Researcher: The target is a Rap1a immunity protein domain-containing protein from Mesorhizobium: MLMTRAIGLFAAVLMALPANAETVSGNPGGQIVNFALHVAELRAAEEPVSFDGACDSACTLYLSLPAEQLCVSLHASFGFHLPYGVGARQNVVAANYLISQYPDWVRQWIEEHGGLSHTMMRMGAEEAAKHLPLCGVLA

The starting design is a 71-residue minibinder: NKDKQFLIFLLFTLRFLLKKIKKGKATKEDRELIRRMIKQARKTAKRNKKGDFAKDFKKELKKLEKEYEKE

Modelled complex:
Amino acid sequence: MLMTRAIGLFAAVLMALPANAETVSGNPGGQIVNFALHVAELRAAEEPVSFDGACDSACTLYLSLPAEQLCVSLHASFGFHLPYGVGARQNVVAANYLISQYPDWVRQWIEEHGGLSHTMMRMGAEEAAKHLPLCGVLA
Amino acid sequence: NKDKQFLIFLLFTLRFLLKKIKKGKATKEDRELIRRMIKQARKTAKRNKKGDFAKDFKKELKKLEKEYEKE
């Protein structure tokens, strides 16, 4: 009897969740301010985001969303590197912003792997799944 | 606080882009970014109305908006 009610709640919760989920699959990044603007909108809307492929450079700002808004698949990966292309001073501003936005577990992982540089370092799905839910797993 | 850090980043980036405009180096894309940043800054600031930061941010944003309008 108790398990039957739990199954019913499970189904209702699934049907009540989200019209507008975003999937990140193969995103090479771009201008950091554009991703910062987009992520701010997703945060305010509480829109779920699934990582289902590579998420590189400015794309990694999606990791600043609350963990309950995020999930990772076994195909997810995250490429981290220092910003370039907007002049030395603004690159420093952008780098400081990126670092400030990462959750502690991301900053710790980056530190353990030598710190940010202009050479991309890649976090795989196995590491991310220690800290984020797997996609398709109910809370 | 993520909203506060975001707003500070927008102020730095707005000042950077306004300097580009004053030097005659701004692109059409830079001007579109300024408009998007001001719009989002206003929306985010509405969620963060309390305290000395909110007052200082609103004042500084208004100053930058006026500066942009003159360009």

Where do they meet?

Modeller: On a mostly helical patch of the target, where nonpolar Ile32, Val33, Ala36, Leu37, Ala40, Val93 and Ala94 join Tyr97, bordered by polar Asn34, Arg89, Gln90, Ser100 and Gln101. The binder's first helix lays Phe6, Phe9, Phe12 and Phe16 across it, and its second adds Leu33, Arg36, Met37 and Gln40. Every structure and binding outcome here is computed rather than measured.

Researcher: With the starting design as the baseline, what happens with Met37 to Asp, Gln40 to Ser and Lys43 to Asp?

Modeller: Predicted binding is much weaker, with no reliable placement of the binder. Met37 and Gln40 both cover the target's Leu37, whereas Lys43 has no lasting contact. Short polar replacements probably cover that greasy surface poorly.

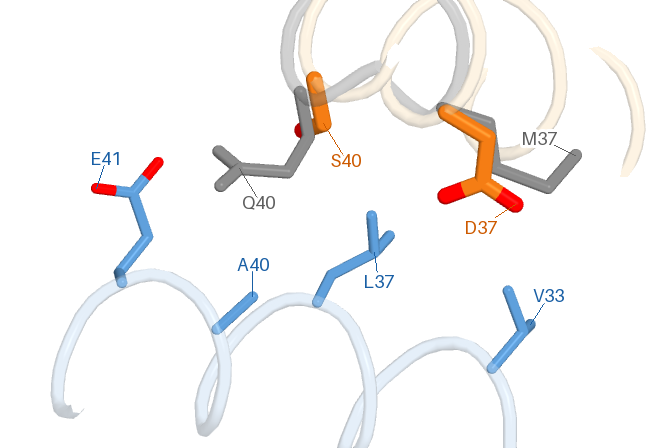
Gln40 to Ser and Met37 to Asp overlaid on the baseline pose, with old side chains gray, new ones orange and target Val33, Leu37, Ala40 and Glu41 blue. The close-ups each come from a single predicted structure, whose polar contacts are dashed; the discussion ignores those that don't recur across predictions.

Researcher: And Asp3 to Trp with Phe6 to Ile?

Modeller: This mutant is predicted to bind far more weakly. Position 3 stays clear of the target. Phe6 spans the target's Ala36, Leu37, Ala40 and Tyr97, but Ile reaches only Tyr97, and the binder's Phe9 loses Ala36 and Val93. Branching close to the backbone may fit badly here.

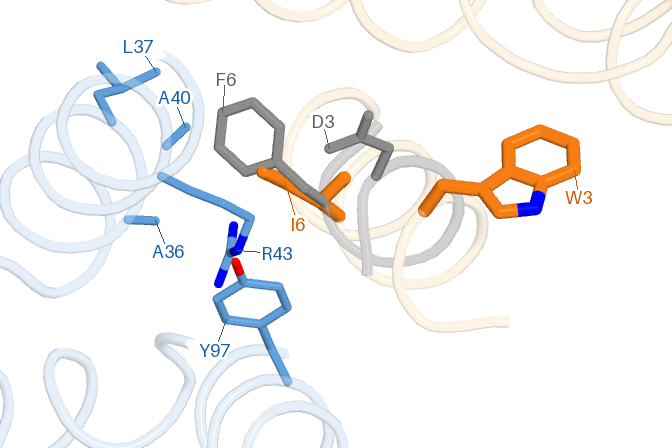
Phe6 to Ile and Asp3 to Trp, with target Ala36, Leu37, Ala40 and Tyr97.

Researcher: What about Leu10 to Tyr and Leu33 to Val?

Modeller: Predicted binding is reduced. Position 33 still meets the target's Val33, and Tyr10 rests on target Leu37, which Leu only grazes. The binder's Phe6 loses Ala36 and Ala40, however, so the added ring may crowd its neighbour.

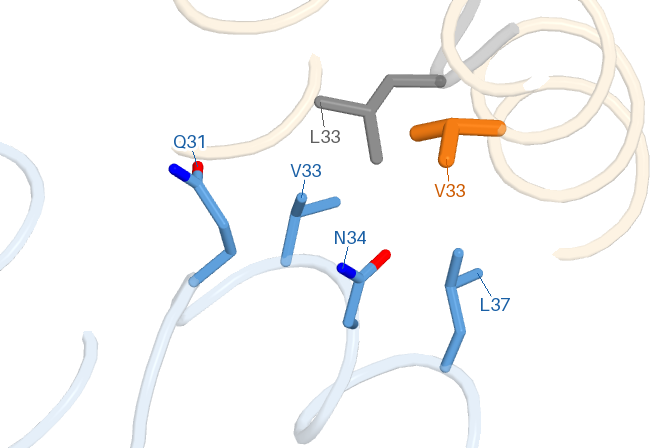
Leu33 to Val, with target Gln31, Val33, Asn34 and Leu37.

Researcher: Phe6 to Trp, Leu33 to Val and Arg36 to Val?

Modeller: Together they greatly reduce predicted binding. Trp6 misses the target's Ala40, and Val36 cannot make arginine's hydrogen bond to target Asn34. Hydrogen bonds to target Gln90 and Gln101 also go. Two valines, which favor helices poorly, might unsettle the second helix.

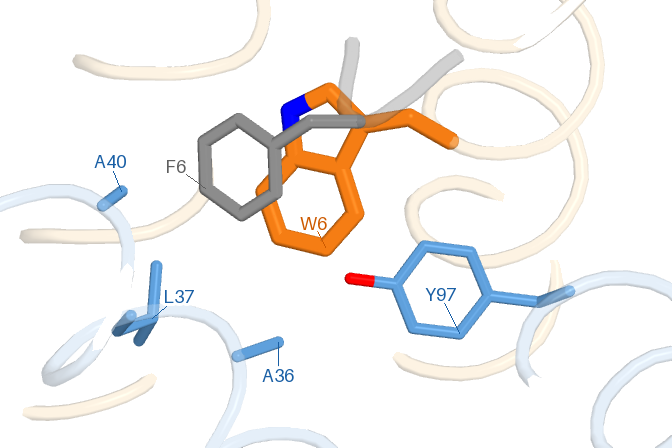
Phe6 to Trp, with target Ala36, Leu37, Ala40 and Tyr97.

Researcher: How does Met37 to Tyr with Gln40 to Met fare?

Modeller: Predicted binding is far weaker. Tyr37 keeps the target's Val33 but loses Leu37, while Met40 keeps Leu37 but loses Ala40. The first helix loses contacts too, suggesting that shape matters here as well as hydrophobicity.

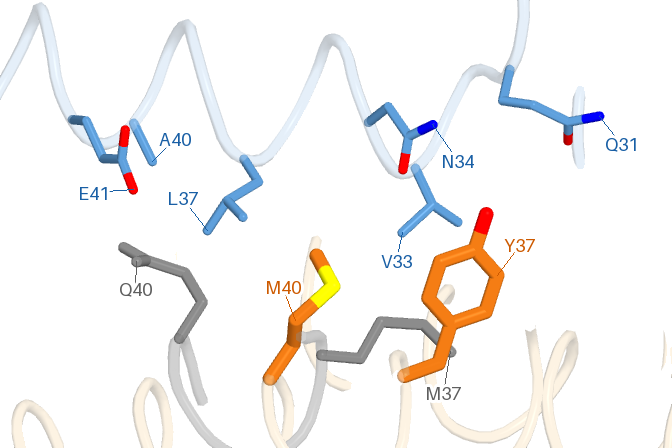
Met37 to Tyr and Gln40 to Met, with target Val33, Leu37 and Ala40.

Researcher: Gln5 to Glu and Phe9 to Tyr?

Modeller: Predicted binding is improved, and this mutant becomes the baseline. Glu5 trades a hydrogen bond with the target's Gln101 for contact with Ser100. Tyr9 loses Ala36 but retains Ile32, Val33, Val93, Ala94 and Tyr97. The binder's Phe12 gains Arg89 and Gln90, and its Lys19 no longer lies near the like-charged Arg89. A better-seated helix is plausible, though neither mutation can be credited alone.

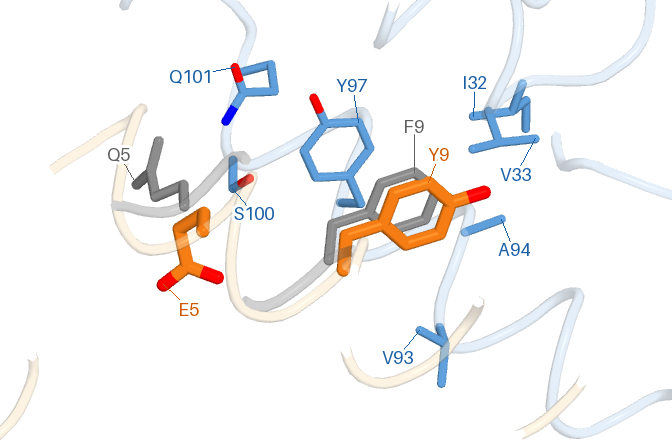
Phe9 to Tyr and Gln5 to Glu, with target Ile32, Val33, Val93, Tyr97, Ser100 and Gln101.

Researcher: From there, Phe6 to Tyr, Phe12 to Leu and Arg47 to Glu?

Modeller: The mutant is predicted to bind more weakly. Tyr6 preserves the phenylalanine's contacts, but Leu12 keeps only the target's Val93, losing Arg89 and Gln90, and Glu47 gives up a faint touch on Ala44. A broad ring may suit position 12 because it can lie against those long polar side chains.

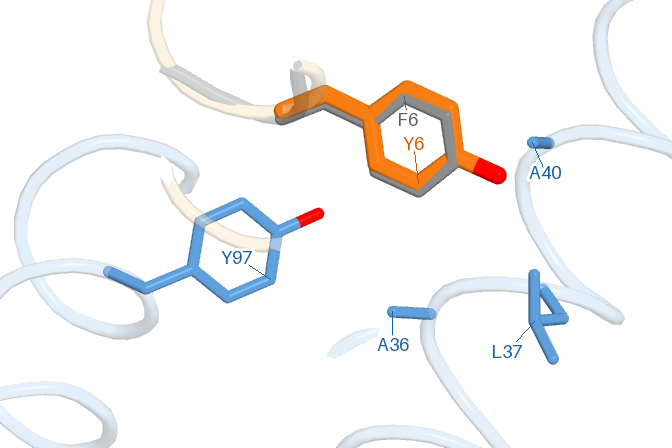
Phe6 to Tyr, with target Ala36, Leu37, Ala40 and Tyr97.

Researcher: Tyr9 to Val and Gln40 to Ile?

Modeller: Predicted binding is sharply reduced, and the binder's position becomes uncertain. Valine is probably too short to bridge the target's Ile32 and Tyr97 as the ring does, although the change over target Leu37 and Ala40 may contribute.

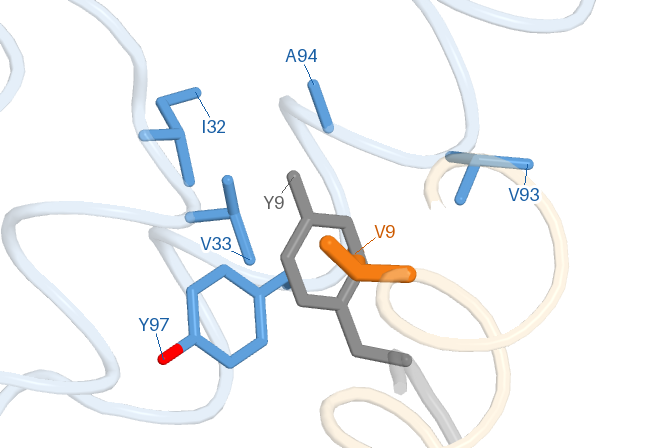
Tyr9 to Val, with target Ile32, Val33, Val93, Ala94 and Tyr97.

Researcher: Phe6 to Leu, Phe16 to Trp and Met37 to Arg?

Modeller: Predicted binding is about unchanged, so the baseline stays. Leu6 meets the target's Ala36 and Leu37, Trp16 adds Val86, and Arg37 hydrogen-bonds to Gln31 and Asn34. The binder's Lys43 gains a salt bridge to Glu41, but its Lys2 loses contacts with Gln101. Gains and losses may cancel.

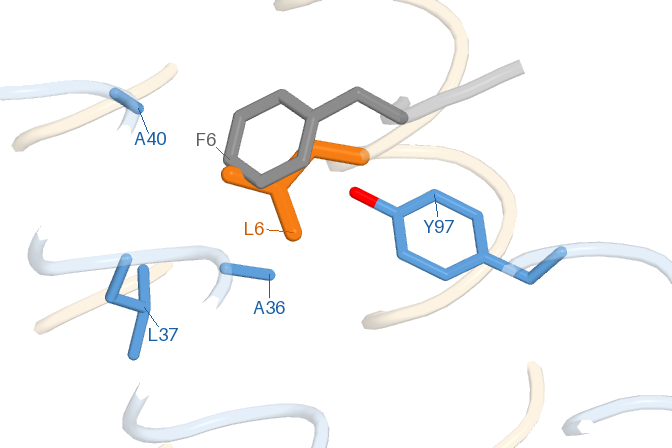
Phe6 to Leu, with target Ala36, Leu37, Ala40 and Tyr97.

Researcher: Glu5 to Leu, Phe6 to Ile and Tyr9 to Ile?

Modeller: These make predicted binding much weaker, leaving no dependable docked structure. Both rings beside the target's Tyr97 disappear, and isoleucines probably cannot fill the same space.

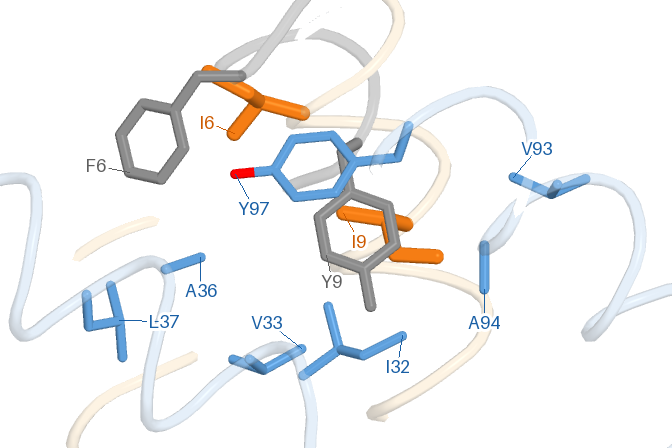
Tyr9 to Ile and Phe6 to Ile, with target Ile32, Val33, Ala36, Val93 and Tyr97.

Researcher: Glu5 to Pro and Arg36 to Pro?

Modeller: Predicted binding is essentially unchanged. Pro5 still touches the target's Ser100, while Pro36 loses the Asn34 hydrogen bond and only brushes Leu37. That bond therefore looks dispensable. Proline usually disrupts helices, and the contacts don't explain this tolerance.

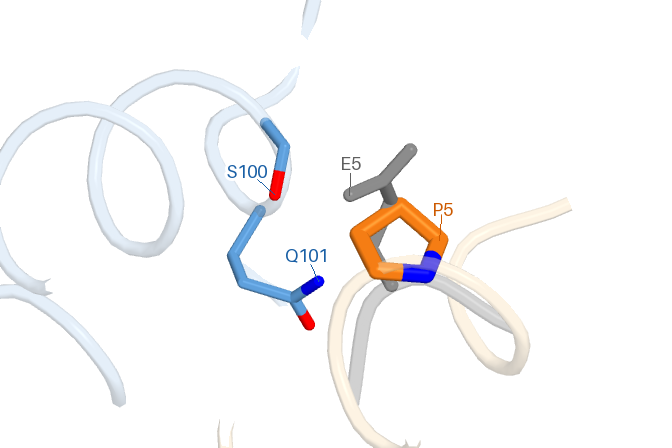
Glu5 to Pro, with target Ser100 and Gln101.

Researcher: Phe16 to Tyr, Leu33 to Ile and Arg36 to Ile?

Modeller: This mutant is predicted to bind much more weakly. The new residues still meet the target's Gln90, Val33 and Leu37, respectively, but the binder's Lys2 loses hydrogen bonds to Gln101 and its Phe12 loses Gln90. As with the valines, branching near the backbone might distort the second helix.

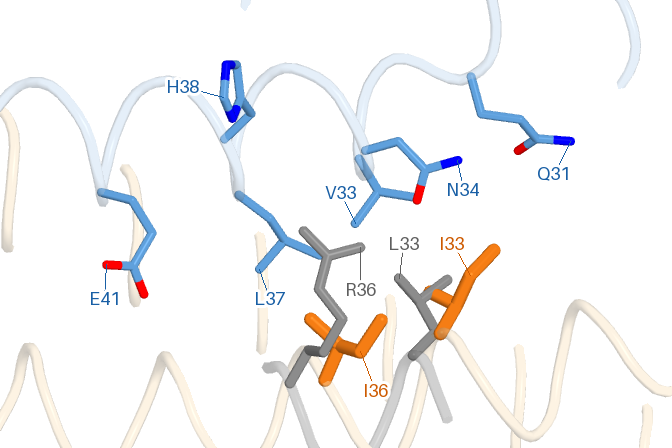
Leu33 to Ile and Arg36 to Ile, with target Val33, Asn34 and Leu37.

Researcher: Phe6 to Pro, Tyr9 to Glu and Met37 to Leu?

Modeller: Predicted binding is greatly reduced, with no trustworthy arrangement of the pair. Glu9 would bring a charge to the nonpolar surface around the target's Ile32 and Val93, and Pro6 removes another ring. Either could outweigh the milder change at position 37.

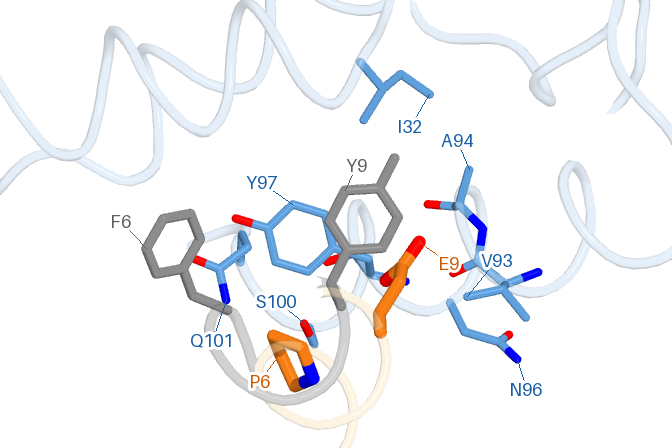
Tyr9 to Glu and Phe6 to Pro overlaid on the baseline pose, with target Ile32, Val93, Ala94 and Tyr97.

Researcher: Phe6 to Trp and Phe12 to Tyr?

Modeller: Predicted binding stays about the same. Trp6 retains the target's Ala36 and Tyr97, and Tyr12 retains Arg89 and Val93. Both rings seem acceptable, so tryptophan alone is unlikely to explain the earlier loss alongside the valines.

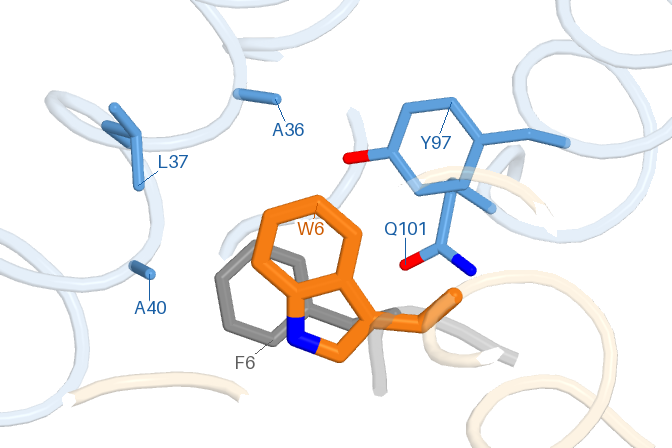
Phe6 to Trp, with target Ala36, Leu37, Ala40 and Tyr97.

Researcher: Lys2 to Phe, Leu10 to Tyr and Gln40 to Met?

Modeller: Predicted binding is far weaker, and the binder cannot be placed with confidence. Phenylalanine cannot make lysine's hydrogen bonds to the backbone of target Ser64 and Gln101. However, Tyr10 and Met40 each appear in earlier mutants with weaker predicted binding, so the cause is unclear.

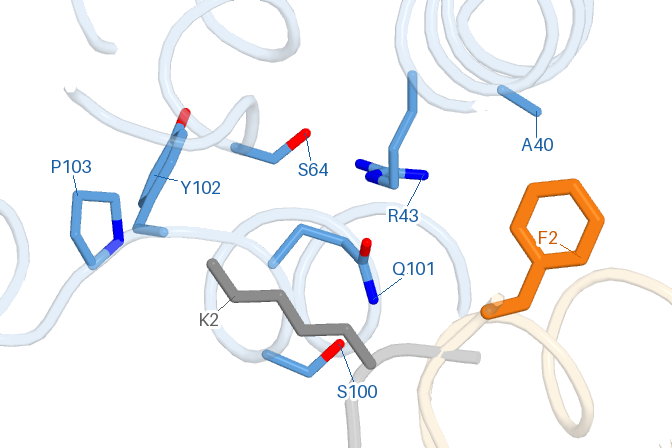
Lys2 to Phe overlaid on the baseline pose, with target Arg43, Ser64 and Gln101.

Researcher: Leu10 to Phe and Met37 to Gln?

Modeller: The pair strongly reduces predicted binding. Phe10 now presses against the target's Val33, Ala36 and Leu37, and Gln37 keeps methionine's partners. Yet the binder's Phe6 loses Ala36 and its Arg36 loses the Asn34 bond. Crowding at position 10 or polarity at 37 could be responsible.

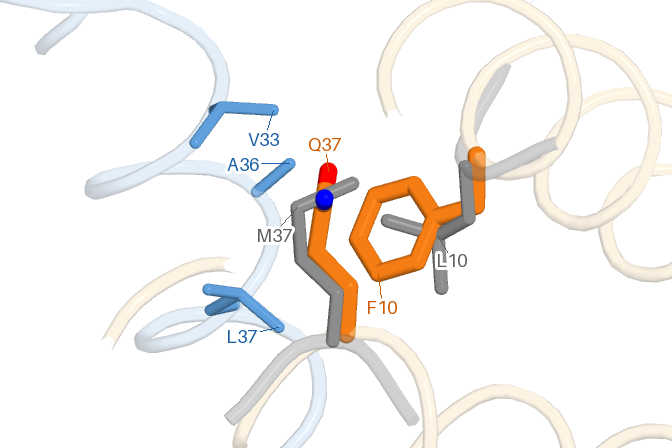
Leu10 to Phe and Met37 to Gln, with target Val33, Ala36 and Leu37.

Researcher: Lys2 to Leu, Phe6 to Leu and Thr13 to Asn?

Modeller: This mutant is predicted to bind more tightly and becomes the baseline. Leu2 rests against the target's Gln101 without lysine's hydrogen bonds, Leu6 keeps only Tyr97, and Asn13 stays on Val33. The binder's Glu5 gains Tyr97. These contacts don't readily explain the improvement, and no mutation is isolated.

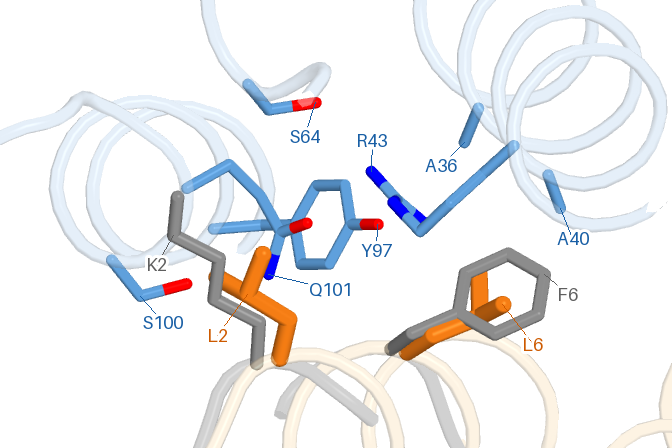
Lys2 to Leu and Phe6 to Leu, with target Ala36, Ala40, Ser64, Tyr97 and Gln101.

Researcher: Which design is best overall?

Modeller: That one, carrying Leu2, Glu5, Leu6, Tyr9 and Asn13. Its interface is confidently modelled, and predicted binding is much stronger than at the start. Its sequence is: NLDKELLIYLLFNLRFLLKKIKKGKATKEDRELIRRMIKQARKTAKRNKKGDFAKDFKKELKKLEKEYEKE

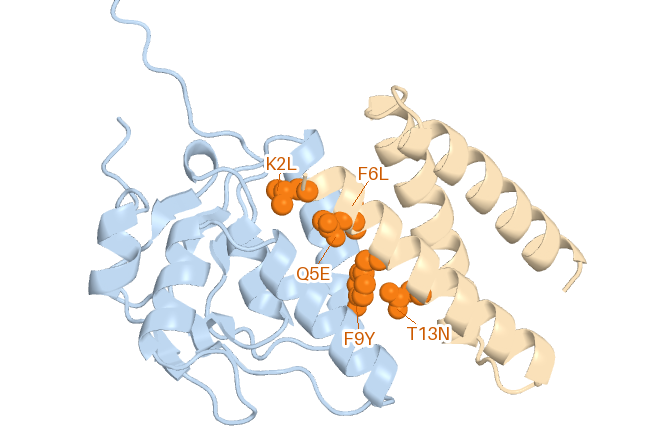
The whole final complex, with the target pale blue, the binder pale orange and side chains that differ from the start as orange spheres.

Researcher: What does this target want from a binder?

Modeller: The predictions favor an aromatic ring at binder position 9, Tyr in the best design, spanning the target's Ile32, Val33, Val93, Ala94 and Tyr97. They also favor rings at 12 and 16, toward target Arg89 and Gln90. Position 6 accepts Leu, Phe or Trp beside target Tyr97, with Leu2, Glu5 and Asn13 completing the best first helix. On the second, they favor keeping Leu33, Met37 and Gln40 over the target's Val33, Leu37 and Ala40, though Arg is tolerated at 37.

They disfavor small or charged residues at 9, rings at 10, Ile at 6, and Val or Ile at 33 and 36. Because mutations always come in groups, these preferences are inferences, but close nonpolar fit appears to matter more than extra hydrogen bonds.